# Antibody replacements at a basic patch on UPF0102 protein SAMN04487977_10139

An arginine in a loop, just past a lysine-rich helix, is the most distinctive residue of this site on UPF0102 protein SAMN04487977_10139. The binder is an antibody Fv whose heavy chain (HC) and light chain (LC) both reach that arginine. All structures and binding effects here are computed rather than measured, and may be mistaken.

Target sequence: MNTKQIGDNGENRAVEYLISNGFAIIERNWRTKGGEVDIIAFKNDTIVFVEVKTLPNGTIDMIQRELNYQKRQRIIKTSKRFLLKHRQYSNSYIRFDVIVIDMPGLEPVYHIENAFTE

Starting design: VH: EVQLVESGAEVKKPGSSVKVSCKASGYTFSSYAIHWVRQAPGQGLEWMGGIDLRFDLIYYAQKFQGRVTITADESTSTAYMELSSLRSEDTAVYYCARSLDKYDYGMDVWGQGTTVTVSS VL: QSALTQPASVSGSLGQSVTISCTGTSSDPDILEIVSWYQQHPGKAPNLMIYEDDRPSGVSNRFSGSKSGNTASLTISGLQAEDEADYYCSSTTLSEPAVFGGGTKLTVL

The two are predicted to dock like this:
């Protein structure tokens, strides 16, 4: 698989995981000029902005490097634009998660809840 | 064409209330937000609140919380703003305005304005 | 009190350009995330000129919006007499769908 196919496969598996755990999928690949959010999901009055990382040769340190300060700020800003445009979630709790795909030493789909905050 | 037509001018005494109507036409009323914005003589625009029928949300500016009531009647496509305990400082033109589109809160269609005068 | 500050007045000559500023004054880091600009002639309702980077249909391309840091700007090029009006910036925040600046009177010399 090329890089795009590996990412699409990982994102689809993340979506299937979220659905099987009771999340509704609100949006995929939400884009603004300043960034992108891979998956936006909803469960228990909480809107969850999810970053998906496929790391078949990865380590825990690589998750932190991939999700650096600048990337986190772009995700947060892009997520706030979603909230500004979708006022039905104005009273929901907000959470930022990471789903790691195929990393050695972890479950094939590994969900990190509350991976970062604003 | 999309239009917002407001009720006529009002002269009120301090301590009373005023209810301004805003009748919408030319679009699906329940799919857009309606905002209320006032402008005192020689002063700037001041957002008072709004109603978003898509999500059953009503917003009030903190300054007007407790004095303003915003409602809508979907059967007549009419929004209402009622301001209570009127004071002379409430003398202003009161506008209703519709959001730019279903997801944006830019105000692209405005009513003609309703002049409310509060005097003793 | 408005979370957005505008100069009370600006002026420019026919054919030149003018810029009107709108500065965030609140602790909300997102106060300028979505900014709109309105033009208002005396006795008339406001008219939406700019929503973020976009001009509504019918608005002259002489009007453009931009932002940098904690300041949004409306630039009007090729000034014409009919551009003489009051101009308001507005923002959409998570807590309030609309907040207005104090307004700027543009005089065309």
């Amino acid at each position: 698989m090329n890089t795009k196919q590996i990412g699409d496969n990982g994102e689809n598996r993340a979506v299937e995981y979220l659905i099987s755990n009771g999340f509704a999928i609100i949006e995929r690949n939400w884009r603004t000029k300043g960034g992108e959010v891979d998956i936006i999901a909803f469960k228990n009055d909480t809107i969850v902005f999810v970053e998906v990382k496929t790391l078949p040769n990865g380590t825990i340190d690589m998750i932190q490097r991939e999700l650096n300060y600048q990337k986190r700020q772009r995700i947060i800003k892009t997520s706030k634009r979603f909230l500004l445009k979708h006022r039905q979630y104005s009273n929901s709790y907000i959470r930022f998660d990471v789903i790691v795909i195929d990393m050695p030493g972890l479950e094939p789909v590994y969900h990190i809840e509350n991976a970062f905050t604003e | 064409e999309v239009q917002l037509v407001e009720s006529g001018a009002e002269v009120k005494k301090p301590g009373s209330s005023v209810k301004v109507s805003c009748k919408a036409s030319g679009y699906t009323f329940s799919s857009y937000a309606i905002h209320w914005v006032r402008q005192a003589p020689g002063q700037g625009l001041e957002w008072m609140g709004g109603i978003d029928l898509r999500f059953d949300l009503i917003y009030y500016a903190q300054k007007f919380q407790g004095r303003v009531t915003i409602t809508a009647d979907e059967s007549t496509s009419t929004a209402y703003m009622e301001l209570s305990s009127l004071r002379s400082e409430d003398t202003a033109v009161y506008y209703c305005a519709r959001s730019l589109d279903k997801y944006d809160y830019g105000m692209d269609v405005w009513g003609q304005g309703t002049t409310v005068t509060v005097s003793s | 009190q408005s979370a957005l500050t505008q100069p009370a007045s600006v002026s420019g000559s026919l054919g030149q350009s003018v810029t009107i500023s709108c500065t965030g004054t609140s602790s909300d880091p997102d106060i300028l995330e979505i900014v709109s600009w309105y033009q208002q002639h005396p006795g008339k309702a406001p008219n939406l000129m700019i929503y973020e980077d976009d001009r509504p249909s019918g608005v002259s391309n002489r009007f453009s919006g931009s932002k940098s840091g904690n300041t949004a700007s409306l630039t009007i090029s090729g000034l014409q007499a009919e551009d003489e009006a009051d101009y308001y910036c507005s923002s959409t925040t998570l807590s309030e769908p609309a907040v207005f600046g104090g307004g700027t009177k543009l005089t065309v010399l």

Numbering is sequential along each chain, and binder residues carry an HC or LC label. The target's arginine, R87, initially lies against HC L57, Y59 and Y105 and forms backbone hydrogen bonds with LC T93 and L94. Acidic binder residues pair with target K80, R81 and K85, while LC I34 and L94 cover target L84. Each step makes replacements in the reference, meaning the best design so far.

## Step 1: HC F55Y

Against the target, the HC F55Y variant is predicted to perform better than the reference. The phenylalanine, in CDR-H2, rests on target Q88 alone. Tyrosine reaches both R87 and Q88, and nearby HC L57 gains contact with target S90. Keeping the ring while adding a hydroxyl plausibly suits this polar loop. The replacement is carried forward.

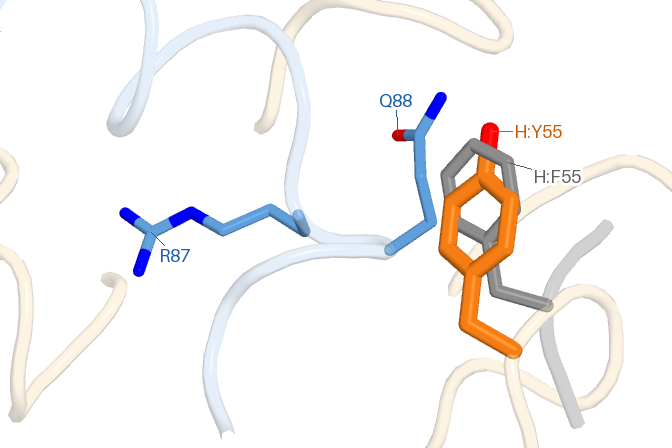
HC F55Y beside target R87 and Q88, with the old side chain gray, the new one orange and target residues blue. Throughout, dashed lines are the polar contacts of just the one model drawn; the description keeps to bonds found in a majority of the models.

## Step 2: HC L57N

Should the binder carry HC L57N, its affinity is expected to fall. This CDR-H2 leucine lies against target R87 and S90, and asparagine trades both contacts for a hydrogen bond to the R87 backbone. That bond probably does not repay the lost packing and the cost of taking an amide out of water. Leucine stays.

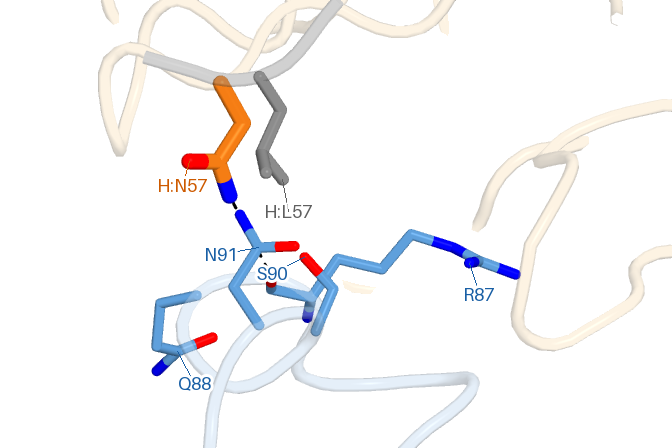
HC L57N with target R87, Q88, S90 and N91.

## Step 3: LC I34Q

According to the structural model, LC I34Q greatly decreases binding. The isoleucine, in CDR-L1, sits against target L84 and K85, whereas the glutamine cannot be placed reliably. A branched hydrocarbon likely suits the leucine and the lysine's carbon stem better than a flexible amide does, although the uncertain structure limits that inference. The reference is unchanged.

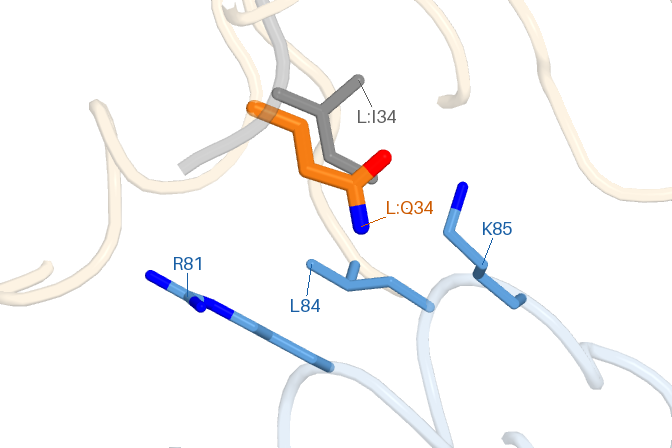
LC I34Q with target R81, L84 and K85.

## Step 4: HC Y59K

The HC Y59K variant outperforms the reference in the prediction. In the reference, this CDR-H2 tyrosine hydrogen-bonds to target S90. Lysine instead puts a positive charge near target R87, which should be unfavorable and does not explain the gain.

Changes elsewhere may compensate: HC Y55 hydrogen-bonds to target Q88, HC Y105 does so to target K85, and LC L94 meets target K80. Meanwhile, HC L57 leaves target S90 and LC D53 loses its salt bridge to target K33. The variant becomes the reference.

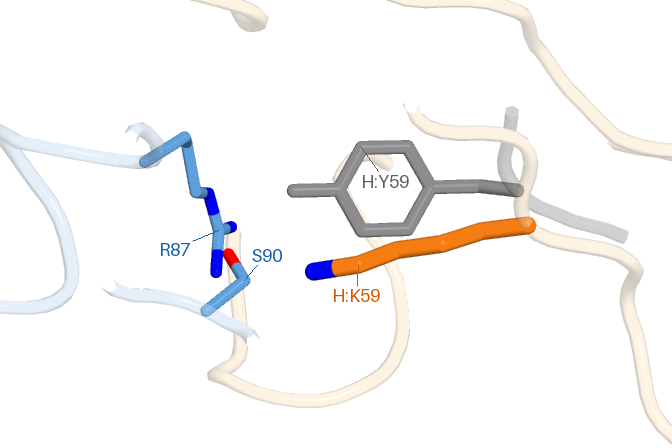
HC Y59K with target R87 and S90.

## Step 5: HC Y103Q and LC P29L

With HC Y103Q and LC P29L, predicted affinity falls. The CDR-H3 tyrosine leans on target K85, which glutamine only grazes. In CDR-L1, the proline's faint contact with target K77 gives way to a leucine with no lasting partner.

LC Y51 and T92 gain hydrogen bonds to target K85 and R87, respectively. However, HC Y55 loses its R87 packing and Q88 bond, and HC Y105 loses its K85 bond. This step cannot divide the blame between the replacements, and neither is kept.

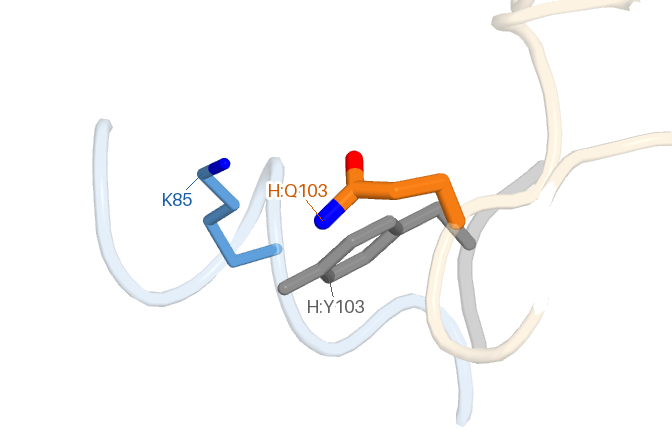
HC Y103Q with target K85.

## Step 6: HC Y55H and HC K59Y

In the model, HC Y55H together with HC K59Y sharply decreases binding. Histidine keeps the packing and hydrogen bond with target Q88 but no longer covers R87, and the restored tyrosine only skims those residues.

Salt bridges from HC D104 to target R87 and from LC D30 to target K77 disappear, as does the bond from HC Y105 to target K85. New contacts from LC D53 to target K33 and LC P97 to R87 apparently fall short of compensating. Both replacements are dropped.

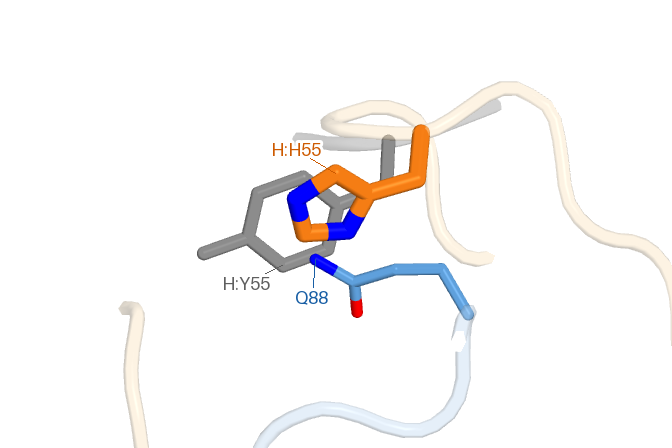
HC Y55H with target Q88, the old binder laid onto the new pose.

## Step 7: HC Y103Q

On its own, HC Y103Q is predicted to perform far worse than the reference. Glutamine again scarcely reaches target K85, HC Y55 loses its R87 packing and Q88 bond, and HC K59 no longer sits close to R87. In this reference, the ring at HC 103 seems both to cover the lysine and to help position CDR-H2. The tyrosine is retained.

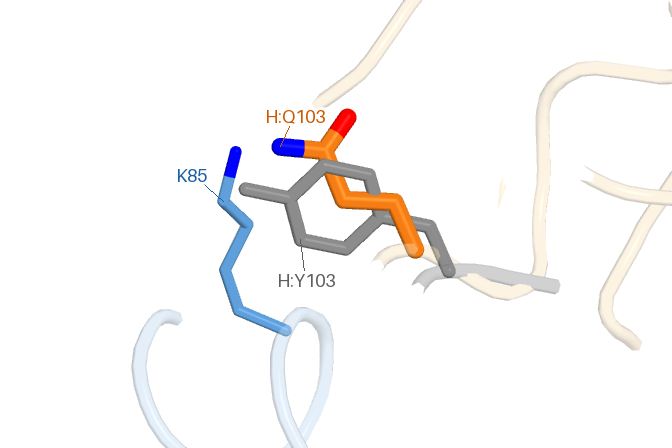
HC Y103Q beside target K85.

## Step 8: LC T92D

Should the binder carry LC T92D, its modelled affinity drops. Threonine and aspartate at this CDR-L3 position both make only glancing contact with target L84 and R87, so the added charge earns no salt bridge.

Elsewhere, HC L57, D104 and Y105 gain contacts, while HC Y55 loses its bond to target Q88 and HC Y103 leaves target K85. An unpaired carboxylate near the interface may be the cost, but these mixed changes do not settle it. Threonine stays.

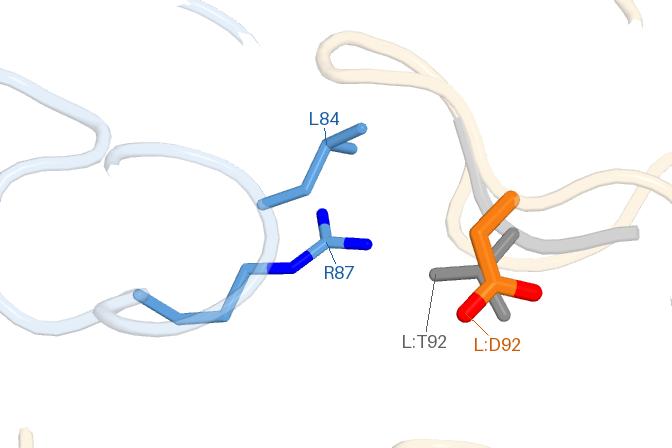
LC T92D with target L84 and R87.

## Step 9: HC Y103Q and LC D30E

The model has HC Y103Q with LC D30E weakening binding substantially. Glutamine gives up the tyrosine's contact with target K85 and finds no stable substitute. The CDR-L1 aspartate bridges target K77 and K80, while the longer glutamate pairs only with K80.

LC E33 also loses its salt bridge to K77, LC L94 leaves K80, and HC Y55 leaves target R87. Both chains appear to loosen their hold, and the reference stands.

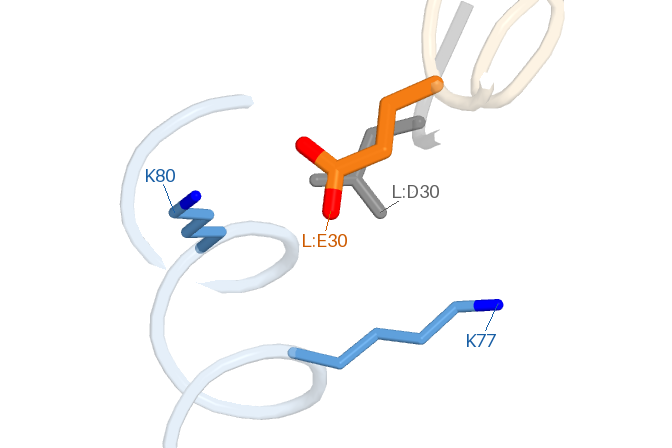
LC D30E with target K77 and K80.

## Step 10: HC K59Y and LC P97W

Against the target, the variant with HC K59Y and LC P97W is computed to do better than the reference. Tyrosine removes the positive charge beside target R87, rests on S90 and hydrogen-bonds to N91. The CDR-L3 tryptophan, like the proline before it, only brushes R87.

HC L57 regains target S90, HC Y103 meets target H86, and HC D104 switches its salt bridge from target R87 to K85. HC Y55 loses its bond to target Q88. This design differs from that of step 1 only by LC P97W, which suggests that the tryptophan helps, though its own contacts do not show how. Both replacements enter the reference.

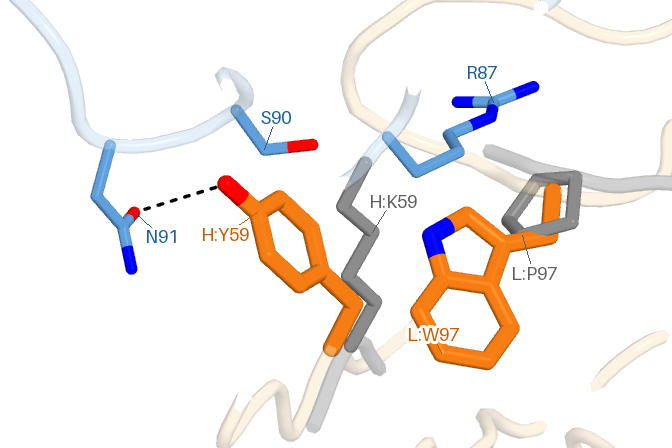
HC K59Y and LC P97W with target R87, S90 and N91.

## Step 11: HC Y55H

With HC Y55H alone, affinity is expected to decline. Both rings lie against target R87 and Q88, so the local contacts offer little explanation, although LC T92 loses a hydrogen bond to R87. Since tyrosine also beats phenylalanine, its greater reach may matter. It remains in place.

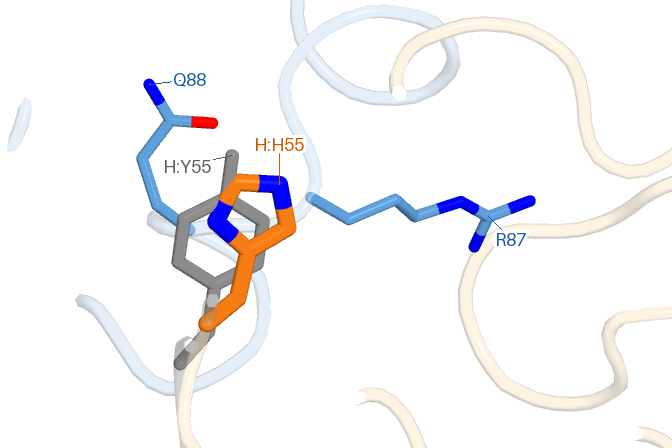
HC Y55H with target R87 and Q88.

## Step 12: HC Y103Q and LC D30E

According to the model, HC Y103Q with LC D30E now leaves binding about the same. The tyrosine's packing against target H86 becomes a light touch on L84, K85 and H86. Glutamate lies along target K77 and K80 but forms a salt bridge only with K80, and LC E33 loses its bridge to K77.

The same pair is very costly in step 9, so the value of HC Y103 probably depends on the surrounding design. With no gain, neither replacement is adopted.

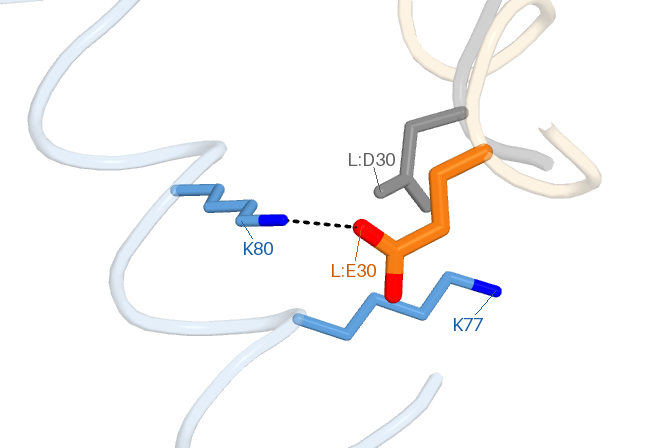
LC D30E beside target K77 and K80.

## Step 13: LC L94A

The LC L94A variant is predicted to fare far worse than the reference. This CDR-L3 leucine covers target L83 and L84 and makes a backbone hydrogen bond to R87. Alanine hardly reaches L84 or R87, and HC L57 and Y59 both come away from target S90. The leucine's bulk likely anchors the loop on the hydrophobic patch and holds its backbone in bonding position. It is retained.

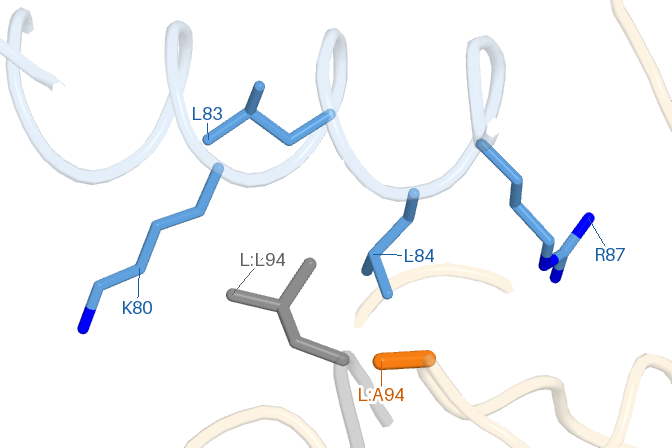
LC L94A with target K80, L83, L84 and R87.

## Step 14: LC D30E

Should the binder carry LC D30E alone, its predicted affinity holds roughly steady. Glutamate keeps the salt bridge to target K80 but loses the packing there, and neither it nor LC E33 still pairs with target K77. The K77 bridges therefore seem dispensable in this reference. Aspartate stays.

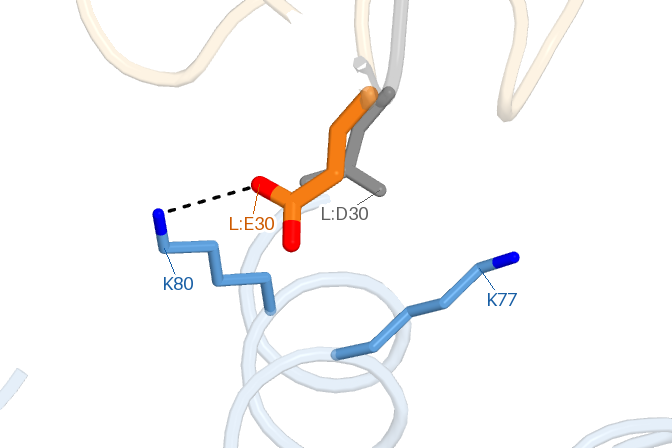
LC D30E near target K77 and K80.

## Step 15: LC E96Q

In the structural model, LC E96Q leaves binding essentially unaffected. Neither glutamate nor glutamine at this CDR-L3 position keeps contact with the target. An acid without a partner apparently adds little, even at a basic site. The replacement is not adopted.

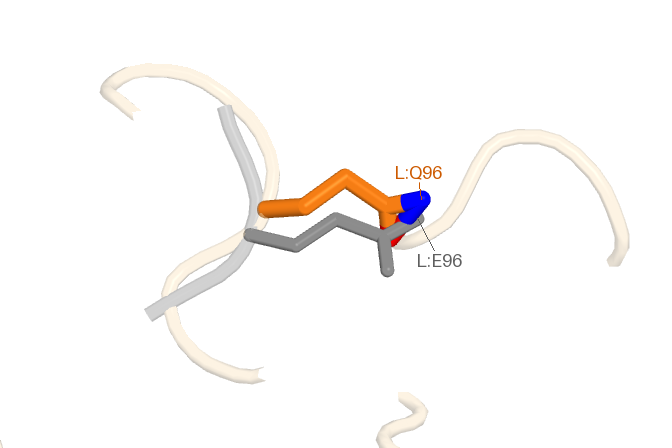
LC E96Q, with no target residue close enough to be drawn.

## The design with HC F55Y and LC P97W

The best design is that of step 10, which is predicted to bind far better than the start. It carries HC F55Y and LC P97W, with HC 59 back at its original tyrosine.

Final design: VH: EVQLVESGAEVKKPGSSVKVSCKASGYTFSSYAIHWVRQAPGQGLEWMGGIDLRYDLIYYAQKFQGRVTITADESTSTAYMELSSLRSEDTAVYYCARSLDKYDYGMDVWGQGTTVTVSS VL: QSALTQPASVSGSLGQSVTISCTGTSSDPDILEIVSWYQQHPGKAPNLMIYEDDRPSGVSNRFSGSKSGNTASLTISGLQAEDEADYYCSSTTLSEWAVFGGGTKLTVL

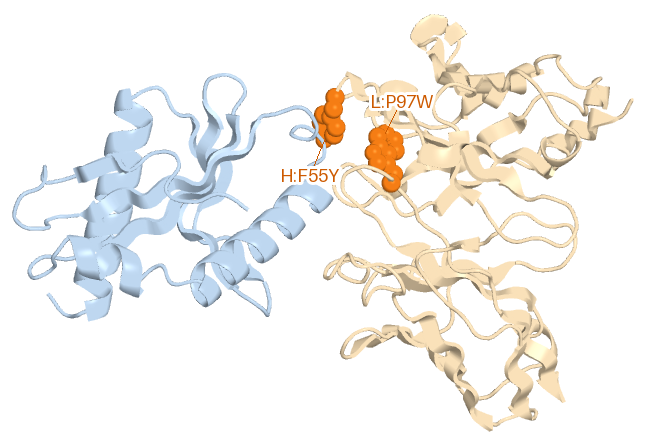
The whole final complex, with the target pale blue, the binder pale orange and the side chains of HC F55Y and LC P97W as orange spheres.

## What this target wants

On the target helix, the predictions favor substantial hydrophobic side chains at LC 34 and LC 94, covering the L83 and L84 patch. Around them belong acids with definite partners: LC D30 for target K80, LC E33 and E52 for R81, and LC E52 and HC D104 for K85. Either acid serves at LC 30.

Along the target loop from H86 to N91, they favor tyrosine at HC 55 and leucine at HC 57, with HC Y105 and CDR-L3 hydrogen bonds also holding R87. HC Y59 does best alongside LC W97. Tyrosine is the safer choice at HC 103, where glutamine is tolerated in only one setting.

The predictions argue against shrinking LC L94, putting amides at LC 34 or HC 57, using histidine at HC 55, or adding an unpaired acid at LC 92.